# Design review: a minibinder for a Cellvibrio ABM domain protein

The target is an ABM domain-containing protein from an unclassified Cellvibrio, possibly one domain of a longer chain. Its site spans helices, strands and loops, with a hydrophobic pocket bordered by prolines and basic residues.

Target sequence: MAITRINNFEAKVGSEQKLYEFLQSVISVVKNCPGCIGCQLLRSTENSANLVIVEQWDSIEAHRNAASAIPPEQLKAAYDFFATPPSGSYYTE

Starting binder, 91 residues in four helices: SIREELYNEARFILWIVRNVLEFAKEAGMYDQYEKGKEIYEYIIEVLKDKGLSNEELEEIVEELEEEMLELIDEVAEEDPDLWDYLYIQTF

Here is the predicted structure of the unmutated complex.
């Protein structure tokens, strides 16, 4: 049964476009990971600092395994763009 | 304000340090866990101290960033799965 992962992000003032572009680069890698069914980056129409990634995976394990595709330097760079801690959760129907 | 931004940075460092501590504890890295707990407790005291000047707060936040990075490197050197763990907390 497919799993949905929903991630919420808040950009620092002035870093909204940088975070958006960075998350696009993360999505381009994640889309090609084994078990990724689909992946979509969304911007809030009410606040451009708020972004969401909605992912569809074959399993929670497939999502966890995608971590090995992201270099540590990319993860560290992402910390510079966040105003608050990001969050993520798994969902099913 | 610059002051609010510095406190927000300290709170973000606290969040990262907490995640590193959770990983270290689960992995049985008790020395690294104890070192990280000292950093965590110090950040808590910084967040409570409303009498710091902006210059003092800037210096403290720079020190905290260095300590956080050293903790991450020490834990990741022993167990690189820390990076996967931090990824899951972030993405």
């Amino acid at each position: 049964m497919a799993i949905t992962r929903i991630n919420n992000f808040e950009a620092k003032v002035g870093s909204e476009q940088k975070l958006y572009e960075f998350l696009q680069s993360v999505i381009s890698v994640v889309k090609n990971c084994p078990g990724c069914i689909g992946c979509q980056l969304l911007r809030s129409t009410e606040n451009s600092a708020n972004l969401v990634i909605v992912e569809q995976w074959d399993s929670i394990e497939a999502h966890r395994n995608a971590a090995s595709a992201i270099p540590p330097e990319q993860l560290k760079a992402a910390y510079d763009f966040f105003a608050t801690p990001p969050s993520g959760s798994y969902y099913t129907e | 304000s610059i002051r609010e931004e510095l406190y927000n940075e300290a709170r973000f460092i606290l969040w990262i340090v907490r995640n590193v501590l959770e990983f270290a504890k689960e992995a049985g890295m008790y020395d690294q866990y104890e070192k990280g707990k000292e950093i965590y407790e110090y950040i808590i005291e910084v967040l409570k101290d409303k009498g710091l000047s902006n210059e003092e707060l800037e210096e403290i936040v720079e020190e905290l960033e260095e300590e956080m990075l050293e903790l991450i490197d020490e834990v990741a050197e022993e167990d690189p799965d820390l990076w996967d763990y931090l990824y899951i907390q972030t993405f």

All structures and binding outcomes here come from computation, not measurement. The binder engages mainly through helix 1, helix 4 and its terminal Phe91. Mutations are always in the binder, and each candidate is compared with the parent sequence, the best design up to that point.

## Helix 4 and the terminal pocket

With tyrosine in place of Leu86, tryptophan in place of Tyr87 and valine in place of Thr90, predicted affinity falls. Trp87 adds contacts with target Val30 and His63, while Val90 loses target Leu75. The added contacts bring no net benefit, and no single mutation can be blamed.

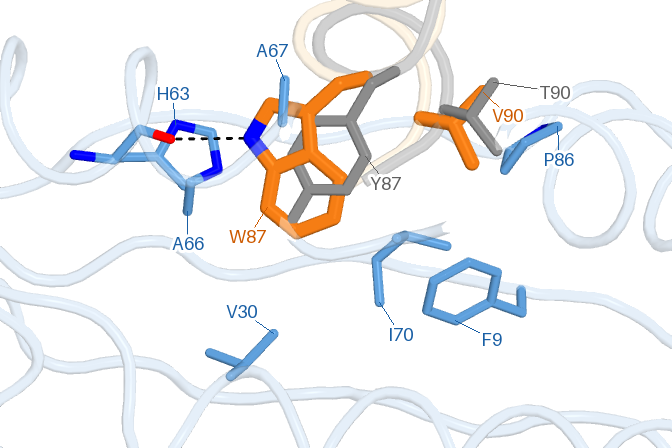
Tryptophan for Tyr87 and valine for Thr90 near target Val30, His63 and Pro86, with old side chains gray, new ones orange and target residues blue. In every panel, a dashed line is a polar contact in that particular model; some don't hold up in repeat predictions, and the text doesn't count them.

Tryptophan in place of Phe91 lowers predicted affinity. Phenylalanine sits among target Phe9, Phe22, Val26 and Leu75. Tryptophan reaches target Leu23 and Ile53 but gives up Leu75 and a backbone hydrogen bond to His63, suggesting that the larger ring shifts the terminus.

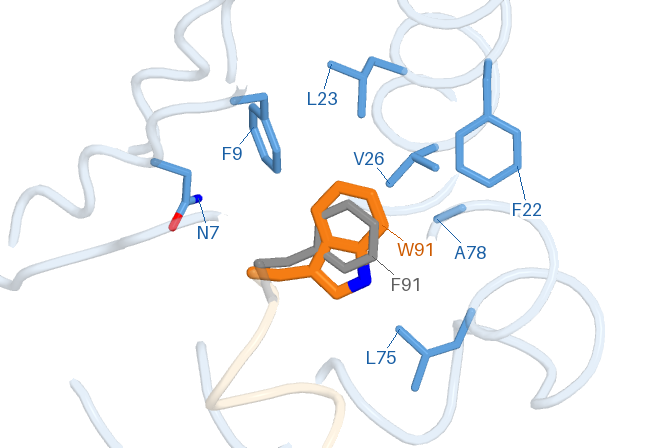
Tryptophan for Phe91 among target Phe9, Phe22, Leu23 and Val26.

Predicted affinity holds steady with arginine in place of Asp73, glutamate in place of Asp84 and valine in place of Phe91. Helix 3 loses its salt bridge to target Lys76, and Val91 loses the pocket packing while keeping backbone bonds to target Arg5 and Asn7. New contacts from Glu84 to target Ser68 and Thr90 to target Tyr79 may compensate. The starting design remains the parent sequence.

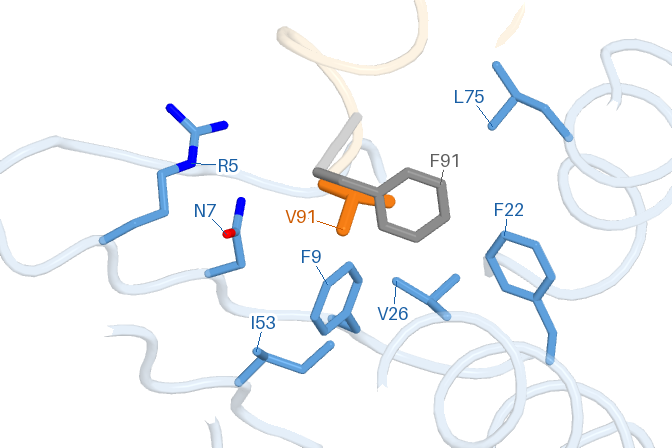
Valine for Phe91 near target Arg5, Asn7 and Phe9.

## Helix 1 and the proline loop

With leucine in place of Phe12, predicted affinity rises. The helix 1 phenylalanine touches target Tyr79, Phe82, Thr84 and Pro85, whereas leucine keeps only Phe82 and Pro85. A medium-sized hydrophobic side chain may fit this surface more comfortably. Leu12 is carried forward.

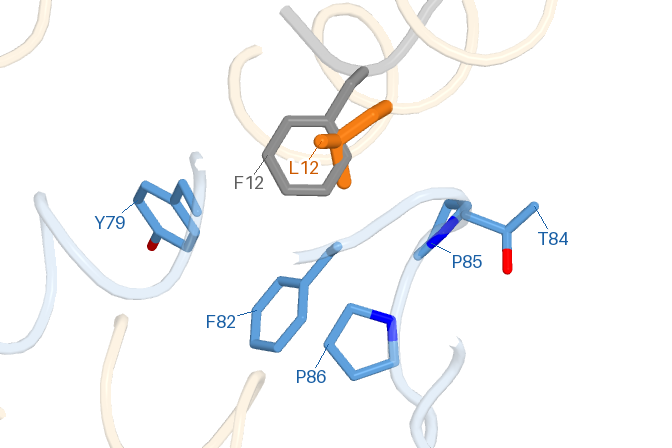
Leucine for Phe12 beside target Tyr79, Phe82 and Pro85.

## The charged rim

Asparagine in place of Leu69, tyrosine in place of Trp83 and glutamate in place of Ile88 together raise predicted affinity. On helix 4, Glu88 keeps isoleucine's contacts and adds a salt bridge to target Arg64 and a hydrogen bond to target Tyr90. Asn69 and Tyr83 draw hydrophobic bulk away from target Lys76, and binder Glu65 no longer lies near the similarly charged target Asp80. Better polar matching is a plausible cause, though the mutations are not separated. All three join the parent sequence.

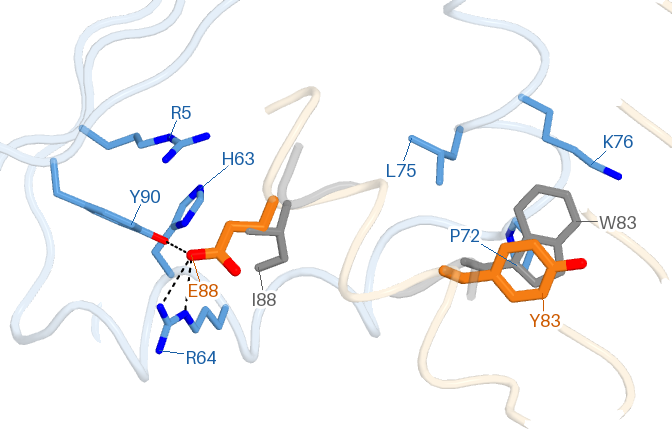
Glutamate for Ile88 and tyrosine for Trp83 near target Arg64, Pro72, Lys76 and Tyr90.

Serine in place of Glu9, arginine in place of Lys25 and arginine in place of Glu59 leave predicted affinity about level. Positions 25 and 59 make no lasting target contact in either form. Ser9 drops the helix 1 salt bridge to target Lys12, which therefore seems dispensable. The parent sequence stays.

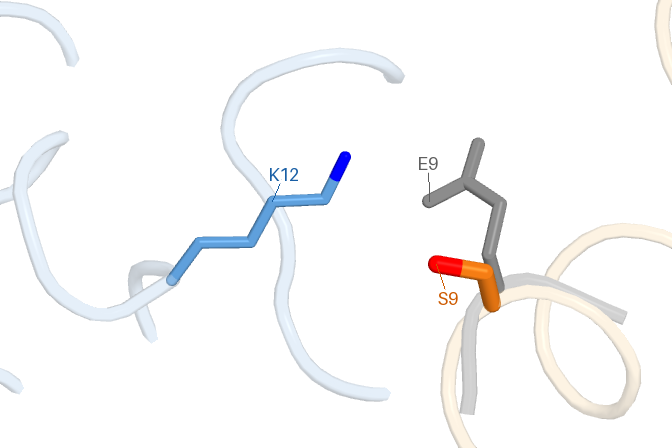
Serine for Glu9 near target Lys12.

Threonine in place of Asp84 makes little difference to predicted affinity and is not kept. Both side chains rest against target Ala67, a contact that should not need a charge.

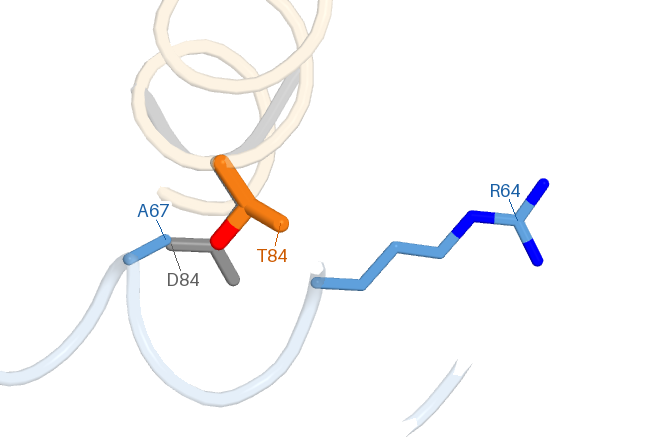
Threonine for Asp84 beside target Arg64 and Ala67.

## The contact faces of helices 1 and 4

Predicted affinity falls with arginine in place of Asn8, lysine in place of Gln89 and isoleucine in place of Thr90. Arg8 gains a salt bridge to target Glu10, Lys89 stays peripheral, and Ile90 keeps its packing but cannot hydrogen-bond to target Tyr79. These contacts do not single out a cause.

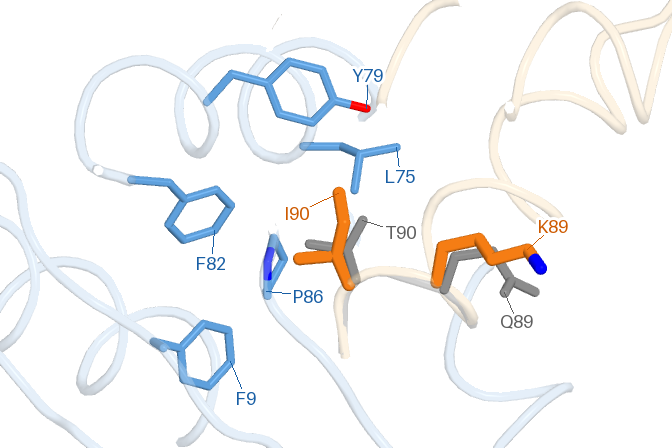
Isoleucine for Thr90 and lysine for Gln89 near target Tyr79, Phe82 and Pro86.

Tryptophan in place of Asn8, lysine in place of Glu9 and tyrosine in place of Leu86 send predicted affinity sharply down. No reliable bound arrangement emerges, so the new contacts are unknown. Lys9 might repel target Lys12, glutamate's former partner, and the rings might crowd positions that previously only graze the target.

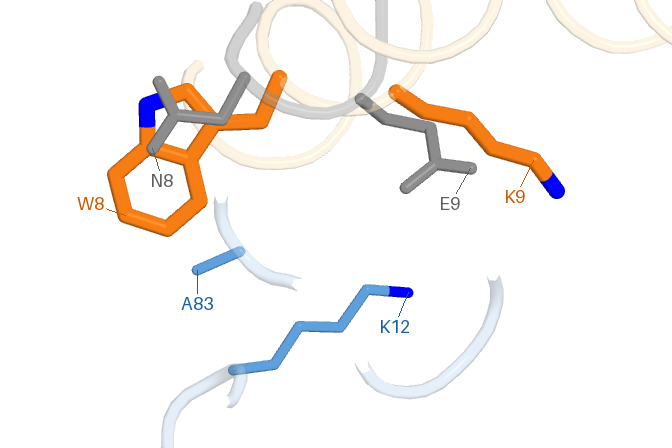
Tryptophan for Asn8 and lysine for Glu9 with target Lys12 and Ala83.

For the candidate with proline in place of Glu9, aspartate in place of Asn69 and arginine in place of Tyr87, predicted affinity falls. Arg87 bonds to the backbone of target Ala67 and Ile70 but loses tyrosine's packing against His63 and Ala66. Neither Pro9 nor Asp69 holds a target contact, and proline may also disturb helix 1.

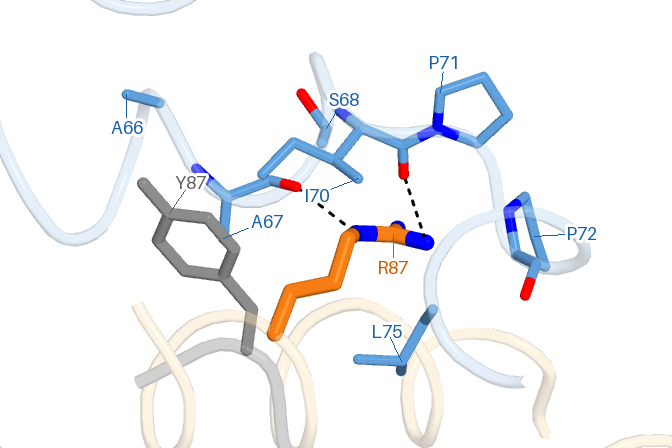
Arginine for Tyr87 near target Ala66, Ala67 and Ile70.

A steep fall in predicted affinity follows phenylalanine in place of Tyr83, tryptophan in place of Leu86 and tryptophan in place of Tyr87. In the parent sequence, Tyr83 meets target Pro72, Leu86 skims target Leu75 and Tyr79, and Tyr87 covers target Ala66 and Ala67. The candidate cannot be placed with confidence, so crowding by adjacent tryptophans is only a guess.

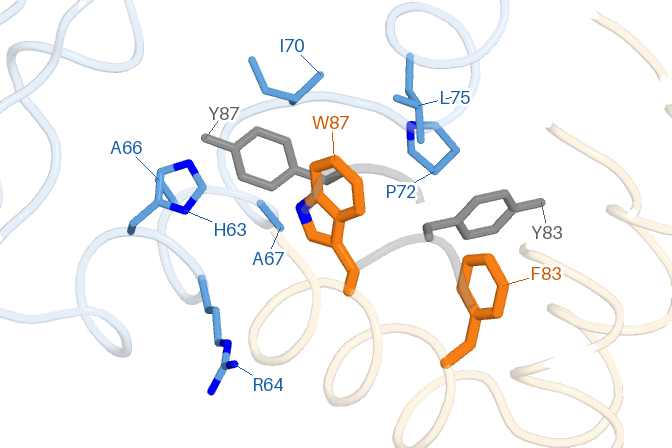
Tryptophan for Tyr87 and phenylalanine for Tyr83, overlaid on the parent's pose near target His63, Ala67 and Pro72.

With valine in place of Ile16, leucine in place of Ile60 and tryptophan in place of Tyr83, predicted affinity is essentially unchanged. Val16 still meets target Tyr79, and position 60 stays outside the interface. Trp83 adds target Leu75 and Lys76, perhaps offset by binder Glu65 returning toward target Asp80. Nothing is carried forward.

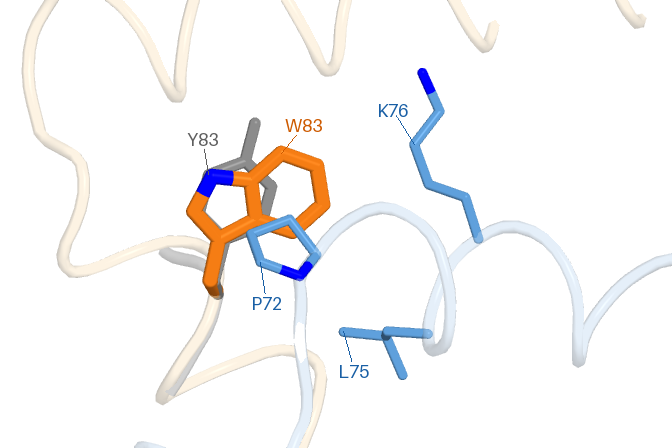
Tryptophan for Tyr83 beside target Pro72, Leu75 and Lys76.

## Helix 1 beside target Tyr79 and Phe82

Predicted affinity falls heavily with phenylalanine in place of Glu5, valine in place of Glu9 and aspartate in place of Leu12. Phe5 and Val9 find no stable partner. Asp12 pairs with target Lys12 and touches Tyr79, but leaves Phe82 and Pro85 and approaches the target's Asp80. Trading hydrophobic packing for a charge near another acid probably contributes.

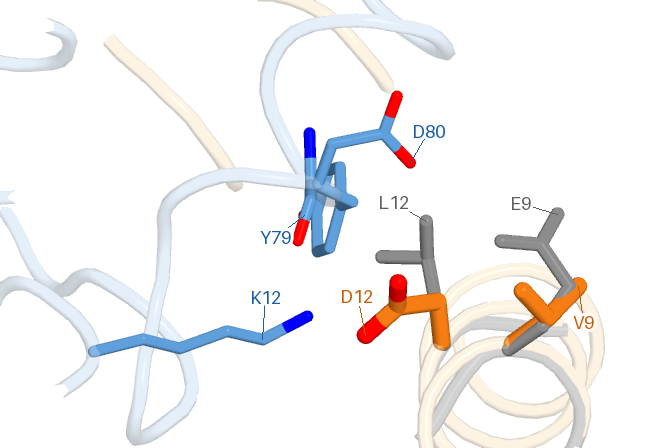
Aspartate for Leu12 and valine for Glu9 near target Lys12, Tyr79 and Asp80, with the old binder overlaid on the new pose.

On its own, valine in place of Ile16 leaves predicted affinity about where it is and is not adopted. Either branched side chain reaches target Tyr79. Binder Thr90 loses its hydrogen bond to that tyrosine without evident cost, so the bond appears optional.

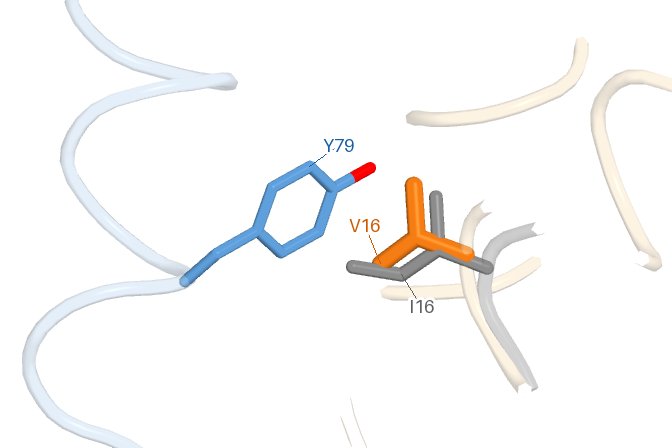
Valine for Ile16 beside target Tyr79.

Valine in place of Leu12, leucine in place of Asp84 and methionine in place of Leu86 reduce predicted affinity. Leu84 retains target Ala67, and Met86 settles against target Tyr79. Val12 touches target Thr84 instead of Phe82 and Pro85, so it may be too short for that patch.

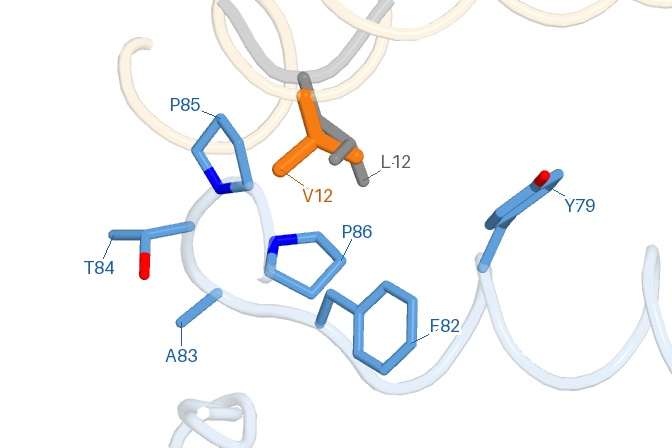
Valine for Leu12 near target Phe82, Thr84 and Pro85.

## From helix 2 to the terminal pocket

Arginine in place of Tyr42 has no clear effect on predicted affinity. Neither residue at this helix 2 position engages the target, and the parent sequence is retained.

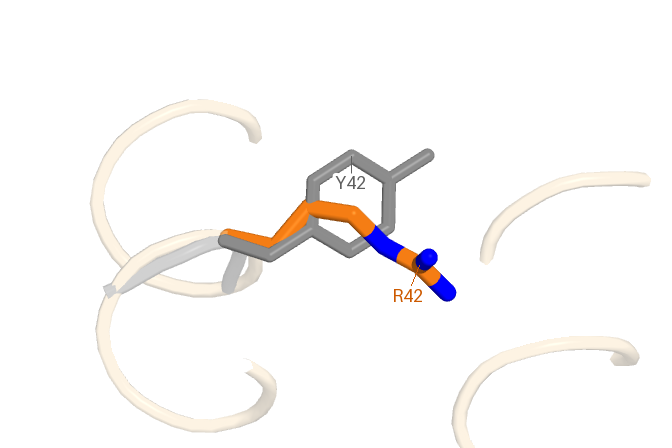
Arginine for Tyr42, with no target residue close enough to show.

With methionine in place of Tyr83, glutamine in place of Glu88 and tyrosine in place of Phe91, predicted affinity falls. Met83 adds contact with target Lys76, but neutral Gln88 loses the bonds to target Arg5 and Tyr90 and the Arg64 salt bridge. Tyr91 loses target Leu75 and brings a hydroxyl to a hydrophobic pocket. Either of those two mutations could be responsible.

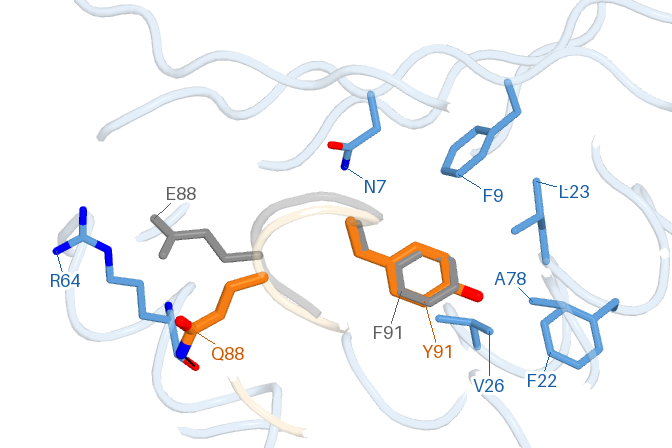
Tyrosine for Phe91 and glutamine for Glu88 near target Phe9, Val26 and Arg64.

Phenylalanine in place of Ile16, methionine in place of Leu86 and methionine in place of Phe91 cause a large fall in predicted affinity. Phe16 adds target Phe82, Met91 adds target Phe22 and Leu23, and Met86 remains marginal. Binder Thr90 loses target Leu75 and Tyr79, possibly displaced by the new ring, but the contacts do not explain so large a drop.

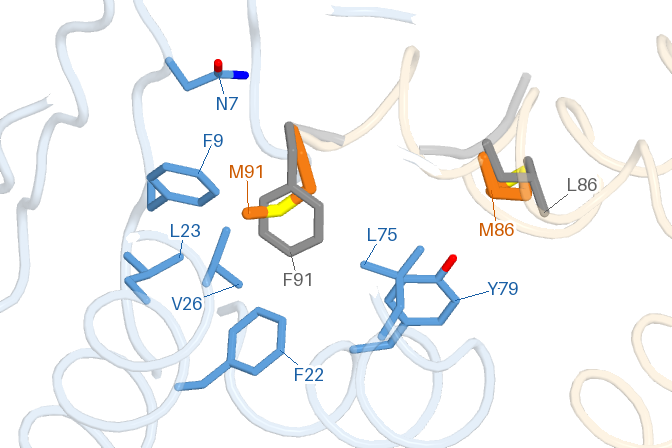
Methionines for Phe91 and Leu86 near target Phe9, Phe22, Leu75 and Tyr79.

Predicted affinity falls sharply with leucine in place of Tyr83, aspartate in place of Glu88 and tyrosine in place of Phe91. Nearly all contacts persist, although Asp88 keeps the salt bridge to target Arg64 without packing against it. A shorter acid or a buried hydroxyl might be costly, but the contacts leave the result largely unexplained.

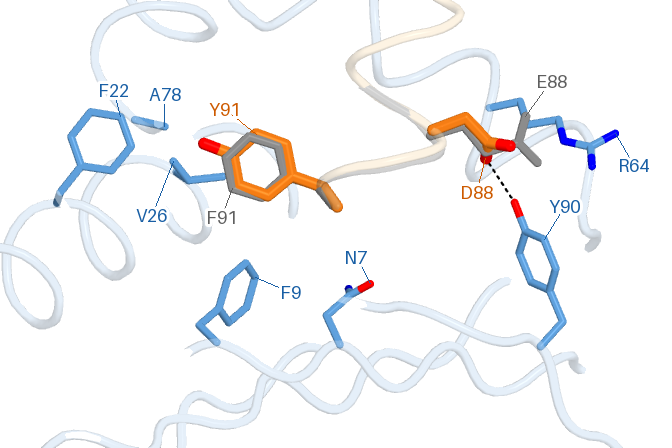
Tyrosine for Phe91 and aspartate for Glu88 near target Phe9, Arg64 and Tyr90.

## The whole interface

The best design carries leucine in place of Phe12, asparagine in place of Leu69, tyrosine in place of Trp83 and glutamate in place of Ile88. Its predicted affinity is far above the starting binder's, and its interface is modelled with confidence.

Final sequence: SIREELYNEARLILWIVRNVLEFAKEAGMYDQYEKGKEIYEYIIEVLKDKGLSNEELEEIVEELEEEMNELIDEVAEEDPDLYDYLYEQTF

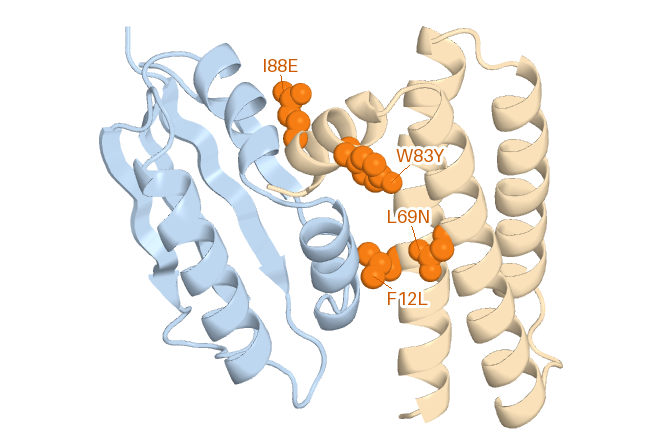
The final complex, with the target pale blue, the binder pale orange and side chains that differ from the start as orange spheres.

On helix 1, the predictions favor leucine at position 12 against target Phe82 and Pro85, the only gain traced to a single mutation. Binder Trp15, never varied, covers target Pro85 and Pro86, and position 16 accepts isoleucine or valine against target Tyr79.

On helix 4 and the terminus, they favor Tyr87 against target His63, Ala66, Ala67 and Ile70, glutamate at 88 reaching target Arg64 and Tyr90, and threonine at 90. Position 83 appears to take tyrosine or tryptophan against target Pro72. Phe91 suits the hydrophobic pocket while its backbone bonds to target Arg5, Asn7 and His63, although valine is tolerated in one combination. Binder salt bridges to target Lys12 and Lys76 seem less important.

The predictions disfavor tryptophan at 91. On weaker evidence from combined mutations, they also argue against tyrosine or methionine there, aspartate or valine at 12, phenylalanine at 16, glutamine or aspartate at 88, and aromatic residues or methionine at 86. Added contacts alone are a poor guide to predicted affinity at this site.